Side-chain replacements in a nanobody against an McjB-domain protein

The starting design was a 118-residue nanobody (VHH) directed at a bacterial protein annotated as containing a microcin J25-processing protein McjB C-terminal domain.

Target sequence: MPGRRASRARALAVRRDGAGMRHRAPDWAFLLASSDAPEPPPVSMPLRARAAVHAARALWMLRKHGWGPAHRYLQQLRPVSGSDRYTALPPPVAIRLARQEILWSQLVLRILEPNGLCLPRSFSLAVYLSALGLPCEVTVARELCSSNPEYSFHSWAELHGEVLNDTAAVKQGFKVLQRVSAHALAARGGSTHPAQR

Starting nanobody: QVQLQESGGGLVQPGGSLRLSCAASGSDLGNYIMGWYRQVPGKERELVATILSEDLKDFADSARGRFTISRGNAKNTVYLQMNNLKPEDTAVYYCWSRSIFGSDGPTWGQGTQVTVSS

Modelled complex:
């Protein structure tokens, strides 16, 4: 995919140069899988199972009741007990952990909704990671440029601005319509103004 | 099998309003994307409005600000409220739906004619 190269160049590489200039984020440090970043704490199988139960419940809510009630399930979700150590992880470490955990979230999806489109896929991942205390966000968007005459929603999961389950190029080709994350984690993953609540 | 039936089309003067309805029969449709396309003879169908939930809707630029879309109480009906209609809104309006869980393509209604003319 040509998009992979563009995504890699934007996300991984060389935009950040270790050359002297303090460039705000430690973004270049994570570009190459953080050869210098610490390994994240391991996630126990019991903890994964509890997060997986939340992902399964969320998918059931989505199928039974639709996106309205389902996205509110994520908004009201509280991290499972025992996840405190993950909520305080620095962004590069949190992202590394999230990418390692994608497999477990995908297992839930493949068992319960094997034919699910992008929204069930990104939603179950965001619920799974949010249950583990990672402030993951679902973005729902509409395609900006398409030769296909049919309208198509697209959705992906983000953590600290990083796209987890798609290429970074999706941010360029889509109009964002909604972002959904757990209220309990919103202060860690993004800006939320009290007047909006 | 999901089937869609549109209603509410007709003739209206410029500046007028119409409300289109799309009734879906079949299974529980809470997990469906629904919406409206329109087609002028000789042109391709174009998106007018789409809805996934009351919190998630979108509109073509030509419709933004003049049209609204909503679901009925039972989630089996979608409404397109069209205000301040213009002659260029004259078209056949098609309801469509698609499950977010299936690999099936969208389902289309048979269309309802909207004519805006003095």
């Amino acid at each position: 995919m040509p998009g992979r190269r563009a995504s890699r160049a934007r996300a991984l590489a060389v935009r950040r140069d270790g050359a002297g200039m303090r460039h705000r984020a430690p973004d270049w440090a994570f570009l190459l899988a953080s050869s210098d970043a610490p390994e994240p704490p391991p996630v126990s199988m019991p903890l994964r199972a509890r997060a997986a139960v939340h992902a399964a419940r969320a998918l059931w809510m989505l199928r039974k009741h639709g996106w309205g009630p389902a996205h509110r399930y994520l908004q009201q979700l509280r991290p499972v007990s025992g996840s405190d150590r993950y909520t305080a992880l620095p962004p590069p470490v949190a992202i590394r952990l999230a990418r390692q955990e994608i497999l477990w979230s995908q297992l839930v999806l493949r068992i319960l909704e094997p034919n699910g489109l992008c929204l069930p896929r990104s939603f179950s991942l965001a619920v799974y990671l949010s249950a583990l205390g990672l402030p993951c966000e679902v973005t729902v968007a509409r395609e900006l440029c398409s030769s296909n005459p049919e309208y198509s929603f697209h959705s992906w999961a983000e953590l600290h601005g990083e796209v987890l389950n798609d290429t970074a190029a999706v941010k360029q080709g889509f109009k964002v319509l909604q972002r959904v994350s757990a209220h309990a984690l919103a202060a860690r993953g993004g800006s939320t103004h009290p007047a909006q609540r | 099998q999901v089937q869609l039936q549109e209603s509410g089309g007709g003739l209206v003067q410029p500046g007028g309003s119409l409300r289109l309805s799309c009734a879906a029969s079949g299974s529980d449709l809470g997990n469906y994307i629904m919406g409206w396309y329109r087609q002028v003879p000789g042109k391709e169908r174009e998106l007018v409005a789409t809805i996934l939930s009351e919190d998630l809707k979108d509109f073509a630029d030509s419709a933004r600000g003049r049209f609204t879309i909503s679901r009925g109480n039972a989630k089996n009906t979608v409404y397109l409220q069209m205000n301040n209609l213009k002659p260029e809104d004259t078209a056949v309006y098609y309801c469509w739906s698609r499950s977010i869980f299936g690999s099936d393509g969208p389902t289309w209604g048979q269309g309802t004619q909207v004519t805006v003319s003095s």

All structures and binding effects here are model predictions, not experimental findings. Numbering is sequential along each chain and follows no antibody scheme.

The nanobody's CDR2 lay across a hydrophobic patch formed by target Trp67, Val140, Phe153 and Leu177, with nanobody Asp55 and Asp58 pairing with basic residues alongside. In CDR3, Ile100 and Phe101 rested against target Leu62 and its neighbours, while framework residues met the target loop around Glu150. Below, replaced residues are always the nanobody's and their contact partners the target's. The baseline is the best design up to that point.

1. K57L and S103P changed CDR2 and CDR3 residues that had no stable contact with the target. The predicted effect was improved engagement, and this candidate became the baseline. Pro103 rested against Asn115, while Leu57 still touched nothing consistently. Nanobody Ile100 gained contact with Pro120, although framework Tyr37 lost its hydrogen bonds to the target backbone. Proline may have steadied CDR3, but neither replacement was tested alone.

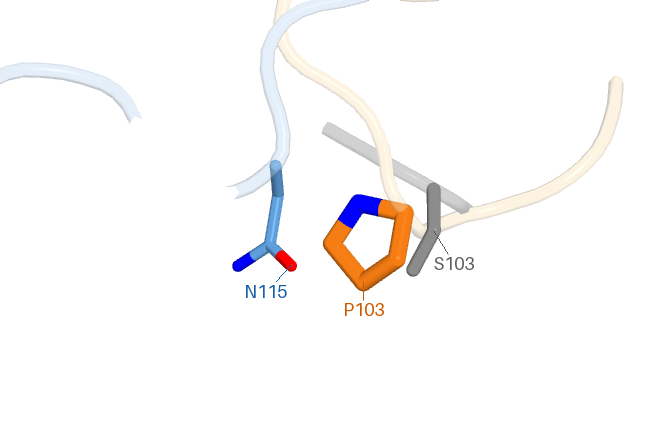
S103P beside target Asn115, with the old side chain gray, the new one orange and target residues blue. Throughout, dashed lines are the polar contacts of just the one model drawn; the text goes by what most predictions agree on, which may be fewer bonds.

2. R98K and P106A altered CDR3, where Arg98 had leaned on Leu117 and Pro106 on Glu150. Against the target, this candidate was predicted to perform on par with the baseline, which stayed. Lys98 only grazed Leu117 and Glu150. Ala106 kept the Glu150 contact and added a backbone hydrogen bond, which proline, lacking an amide hydrogen, cannot donate. Small gains and losses may have cancelled.

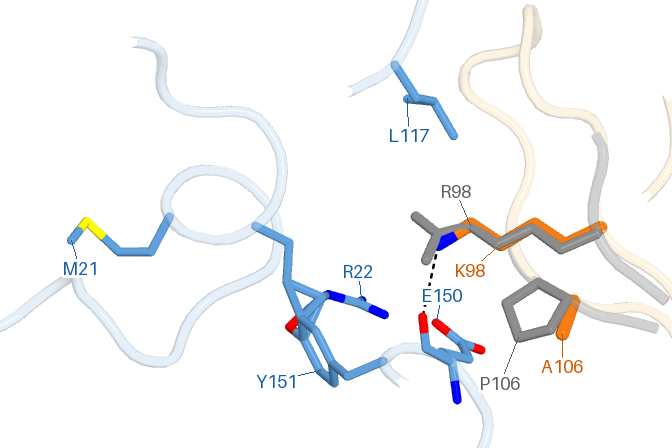
R98K and P106A with target Leu117, Glu150 and Tyr151.

3. R98K was paired with G102S, replacing the arginine against Leu117 and a glycine that brushed Asn115 and Leu117. Predicted affinity stood level with the baseline, so neither was kept. Lys98 just reached Glu150, and Ser102 remained as peripheral as the glycine. Nanobody Ile100 lost its backbone hydrogen bond with Leu117 while Phe101 gained one to Asn115, possibly an even trade.

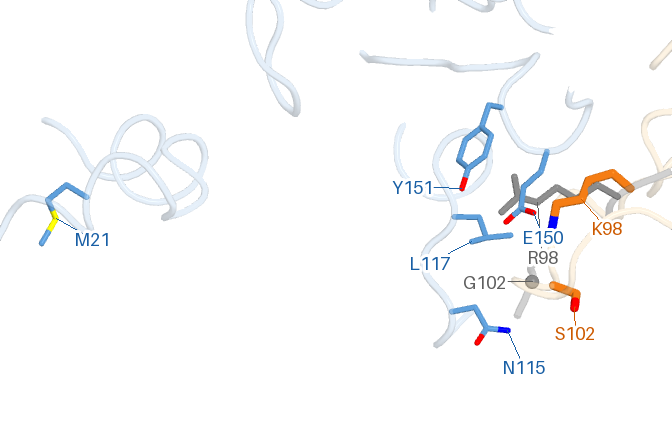
R98K and G102S with target Asn115, Leu117 and Glu150.

4. T50I, L52I, W96Y and R98N came together. Thr50 had touched Phe153, Leu52 Trp67, Trp96 both Pro149 and Glu150, and Arg98 Leu117. This candidate was predicted to bind more weakly than the baseline and was dropped. Ile50 made no lasting contact, Ile52 met Phe153 instead of Trp67, and Tyr96 and Asn98 only skimmed Ser152. Nanobody Ser53 and Leu56 also left Trp67. Loosening in both CDR2 and CDR3 probably contributed.

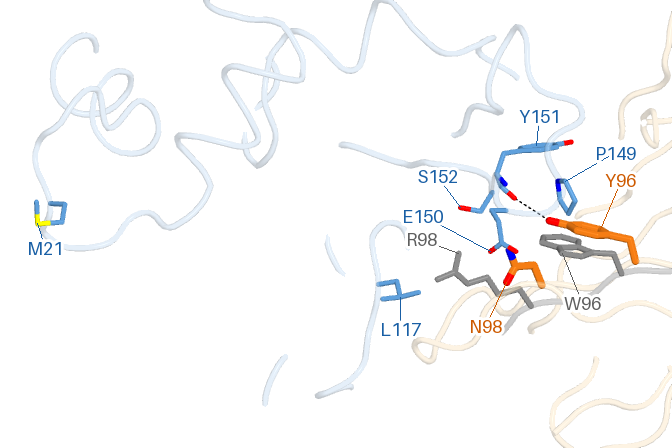
W96Y and R98N with target Leu117, Pro149, Glu150 and Ser152.

5. W96N and I100Y replaced the tryptophan on Pro149 and Glu150 and the isoleucine against Leu62 and Pro120. Under these replacements, predicted affinity moved downward, and the baseline stayed. Tyr100 preserved the isoleucine's contacts, reached Leu119 and hydrogen-bonded to the Trp67 backbone, but Asn96 lost touch with the target. Removing the broad indole ring seemed the likelier cost, although the pairing left that unproven.

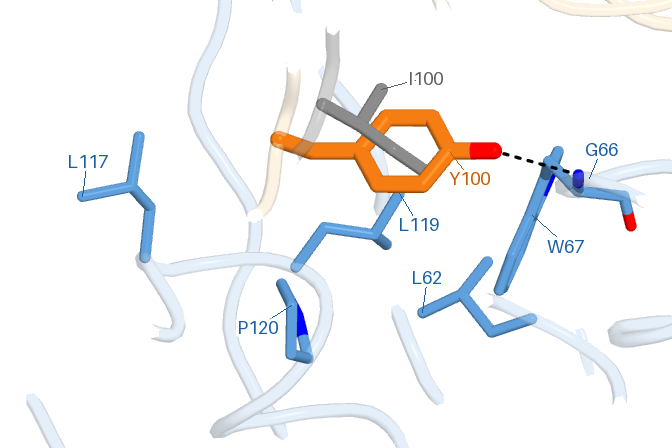
I100Y among target Leu62, Trp67, Leu117, Leu119 and Pro120.

6. G30N changed a CDR1 glycine that brushed Gly66, and P106G removed the proline against Glu150. In terms of predicted binding, the candidate was superior and became the baseline. Asn30 lightly touched Lys64, His65 and Gly66, and the Gly106 backbone hydrogen-bonded to Glu150. Nanobody Leu56 gained Phe153, and Arg98 settled against Glu150. Alanine at 106 had also made that hydrogen bond without a net gain, so the wider adjustment or Asn30 may have mattered.

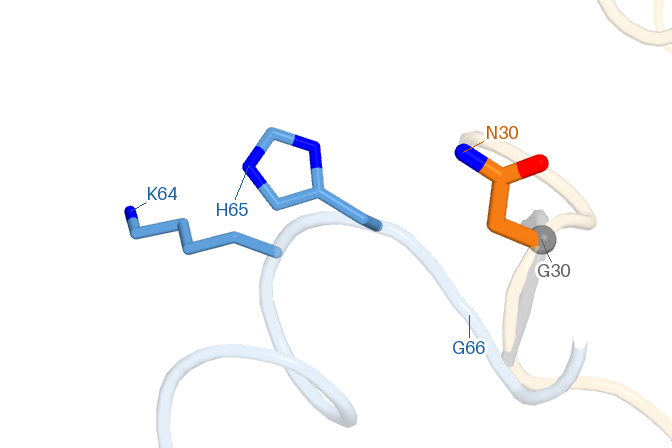
G30N beside target Lys64, His65 and Gly66.

7. R98K was combined with G105P. Arg98 now touched Leu117 and formed a salt bridge with Glu150, which Gly105 only grazed. Modelled engagement was comparable to the baseline, and neither replacement was kept. Lys98 lost Leu117 but preserved the salt bridge, and Pro105 stayed marginal. Either basic side chain apparently served at 98.

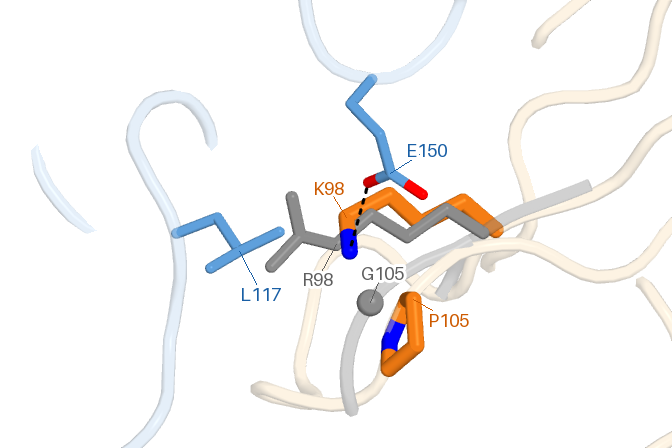
R98K and G105P with target Leu117 and Glu150.

8. L52M and F101K replaced the leucine against Trp67 and Phe153 and the phenylalanine nestled among Leu62, Arg63, Glu113 and Pro120. The candidate was predicted to perform far worse than the baseline and was discarded. Lys101 formed a salt bridge with Glu113, but lost Leu62 and brought positive charge close to Arg63. Met52 kept only Trp67, and nanobody Leu56 lost Trp67 and Phe153. The new ion pair probably could not repay the lost hydrophobic packing and added repulsion.

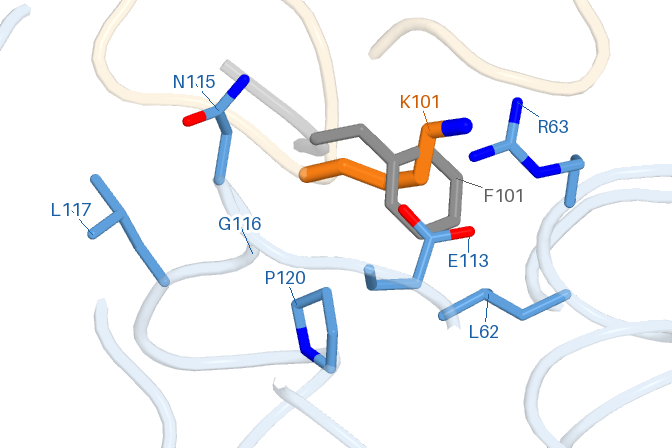
F101K among target Leu62, Arg63, Glu113 and Pro120.

9. F59P, S99G, G102R and G105Y changed lightly engaged residues: Phe59 near Arg142, Ser99 near Leu117, Gly102 near Asn115 and Leu117, and Gly105 near Glu150. Predicted affinity stood far below the baseline, which was retained. Tyr105 lay against Glu150, while the other new residues made little or no contact. Nanobody Leu56 lost Phe153 and Arg98 lost Leu117. These contacts hardly explained so large a drop; the glycine and proline changes may have disturbed loop shape.

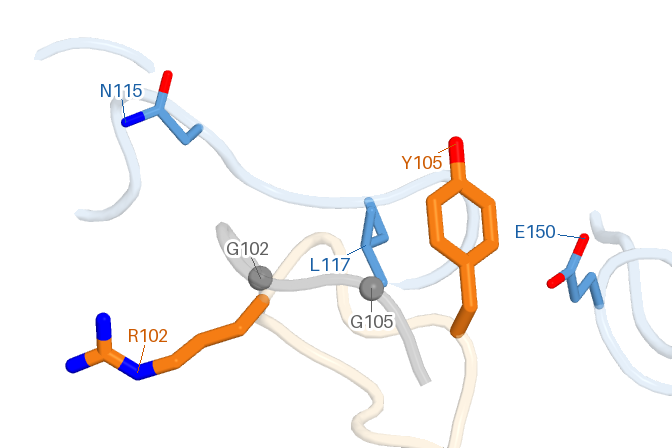
G102R and G105Y with target Asn115, Leu117 and Glu150.

10. S53T and L56F enlarged two CDR2 residues. Ser53 had touched Trp67, and Leu56 had fitted among Trp67, Val140, Phe153 and Leu177. This candidate was predicted to bind much more weakly than the baseline and was not kept. Thr53 held its contact, but Phe56 lost Trp67, and nanobody Asp55 lost both His71 and its salt bridge with Arg72. The added bulk plausibly shifted CDR2 away from that target helix.

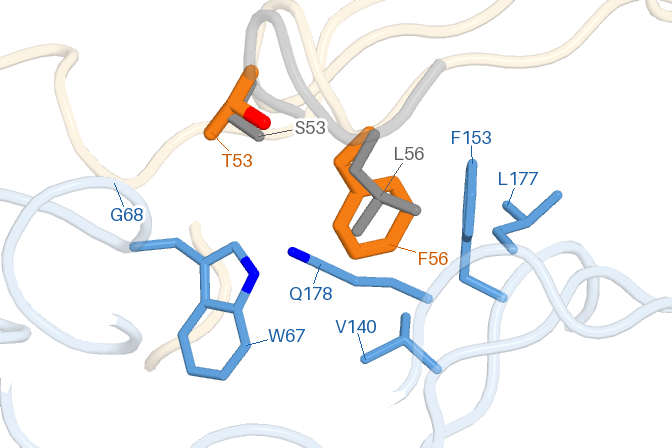
L56F and S53T with target Trp67, Val140, Phe153 and Leu177.

11. L56Y and P103A replaced the same patch-filling leucine and the proline against Asn115. Predicted affinity moved sharply downward, leaving the baseline in place. Tyr56 abandoned the hydrophobic patch to touch and hydrogen-bond with Gln178, and Ala103 merely brushed Leu117. Nanobody Ser53 also lost Trp67. As with phenylalanine, an aromatic ring seemed a poor fit at 56, though losing the proline may have added to the cost.

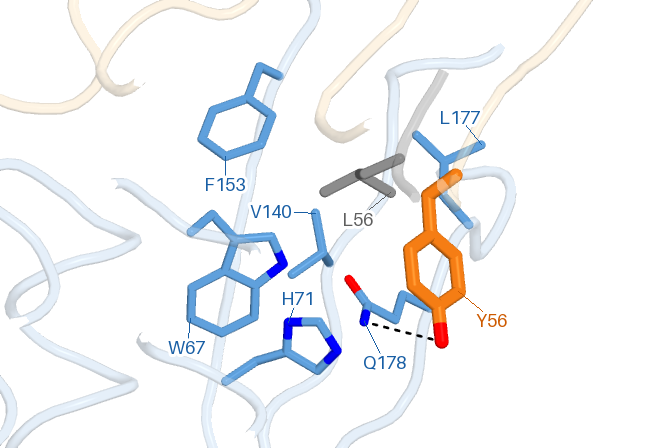
L56Y with target Trp67, Val140, Phe153, Leu177 and Gln178.

12. I51L, L52F, D55N and F101Q were made together. Ile51 had skimmed Phe153, Leu52 had touched Trp67 and Phe153, Asp55 had engaged His71 and Arg72, and Phe101 had sat among Leu62, Arg63, Glu113 and Pro120. In predicted binding the candidate was far inferior to the baseline and was dropped. Leu51 made no stable contact. Phe52 spread onto Leu119 and Val140, while nanobody Leu56 lost Trp67 and Val140, suggesting crowding. Neutral Asn55 lost both partners. Gln101 hydrogen-bonded to the Arg63 backbone but gave up Glu113 and Pro120. Any of these losses could have contributed.

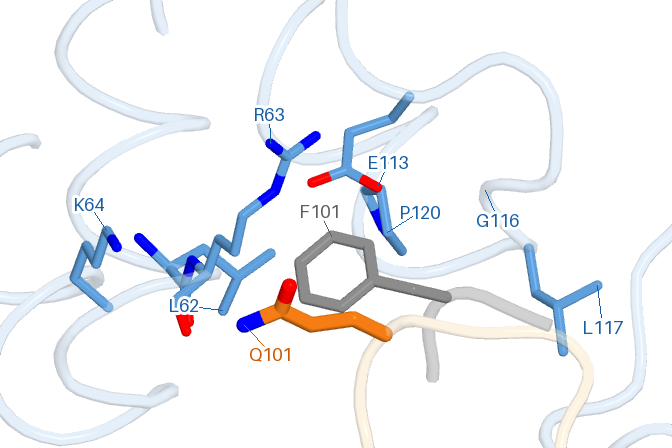
F101Q among target Leu62, Arg63, Glu113 and Pro120.

13. T50E, D55E, L56V and G102Y replaced the threonine on Phe153, the aspartate paired with Arg72, the leucine in the hydrophobic patch and the glycine near Asn115. Modelled engagement was reduced, and the baseline stayed. Glu55 retained the salt bridge, Tyr102 hydrogen-bonded to Arg63, and Glu50 grazed Arg142 and Leu177. Val56, however, made no consistent contact. Valine was probably too short for the patch, a loss the new polar contacts apparently did not offset.

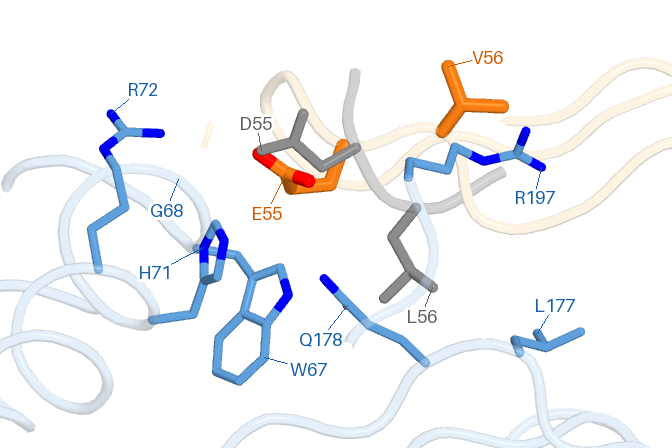
D55E and L56V with target Trp67, His71, Arg72 and Leu177.

14. N30I, I33L, T50Q and G105P were combined. Asn30 had brushed Lys64, His65 and Gly66, Ile33 and Thr50 had touched Phe153, and Gly105 had grazed Glu150. The candidate was predicted to perform better and became the baseline. Ile30 rested firmly against His65 and Gly66, and Leu33 kept Phe153. Gln50 only skimmed Arg142 and Leu177, and Pro105 remained peripheral. New hydrogen bonds joined nanobody Asn31 to the Leu62 backbone, Glu44 to Ser147, and the Phe59 backbone to Lys175. Closer CDR1 packing was a plausible contributor, but no replacement was isolated.

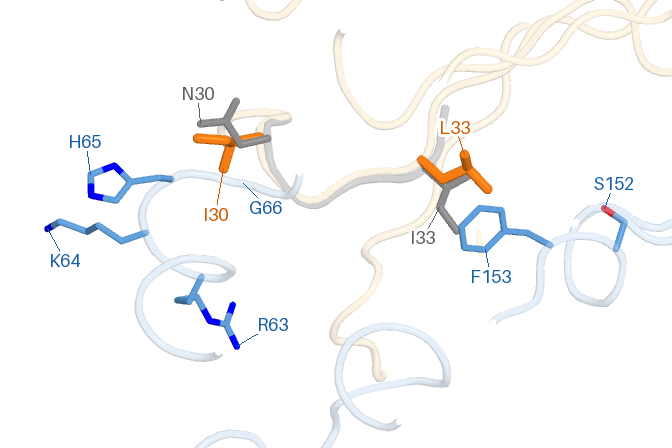
N30I and I33L with target His65, Gly66 and Phe153.

15. D55E, D58L, F59N and G102T came together. Asp55 had engaged His71, Arg72 and, through its backbone, Gln178. Asp58 had formed salt bridges with Arg142 and Lys175, the Phe59 backbone had bonded to Lys175, and Gly102 had brushed Asn115 and Leu117. Predicted affinity stood below the baseline, so none was kept. Glu55 lost the Gln178 bond, Asn59 lost contact, and Thr102 stayed marginal. Leu58 still touched Arg142 and Leu177 but could form no salt bridge. Leaving that basic patch without its acidic partner was a likely cost.

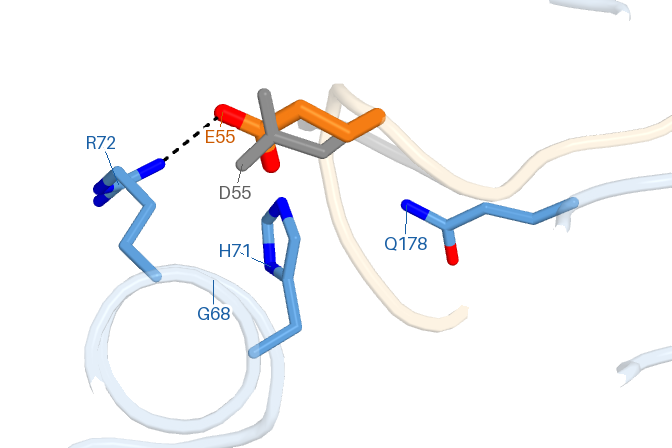
D55E with target His71, Arg72 and Gln178.

The best design overall was candidate 14, carrying G30I, I33L, T50Q, K57L, S103P, G105P and P106G relative to the start. It was predicted to bind far better than the starting nanobody, with a confidently modelled interface.

Final sequence: QVQLQESGGGLVQPGGSLRLSCAASGSDLINYLMGWYRQVPGKERELVAQILSEDLLDFADSARGRFTISRGNAKNTVYLQMNNLKPEDTAVYYCWSRSIFGPDPGTWGQGTQVTVSS

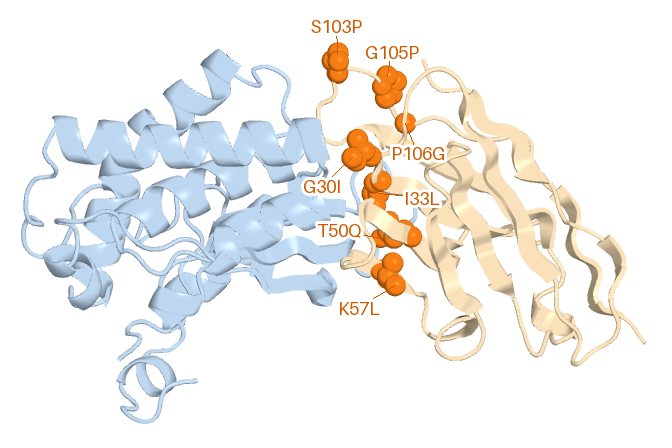
The whole final complex, with the target pale blue, the nanobody pale orange and side chains that differ from the start shown as orange spheres.

Because replacements always came in groups, what this target wants had to be inferred from recurring patterns. The predictions favored keeping two hydrophobic anchors: nanobody Leu56, supported by Leu52, on the Trp67, Val140, Phe153 and Leu177 patch, and nanobody Ile100 and Phe101 against Leu62 and Pro120. Around them, they favored aspartates at 55 and 58 facing target Arg72, Arg142 and Lys175, tryptophan at 96 over Pro149, and arginine or lysine at 98 near Glu150. Gains came with changes at the edges, including isoleucine at 30, proline at 103 and glycine at 106. The predictions argued against aromatic or shorter side chains at 56, polar or positive ones at 101, smaller ones at 96, and removing either acidic charge. New hydrogen bonds or salt bridges did not rescue candidates that had given up an anchor.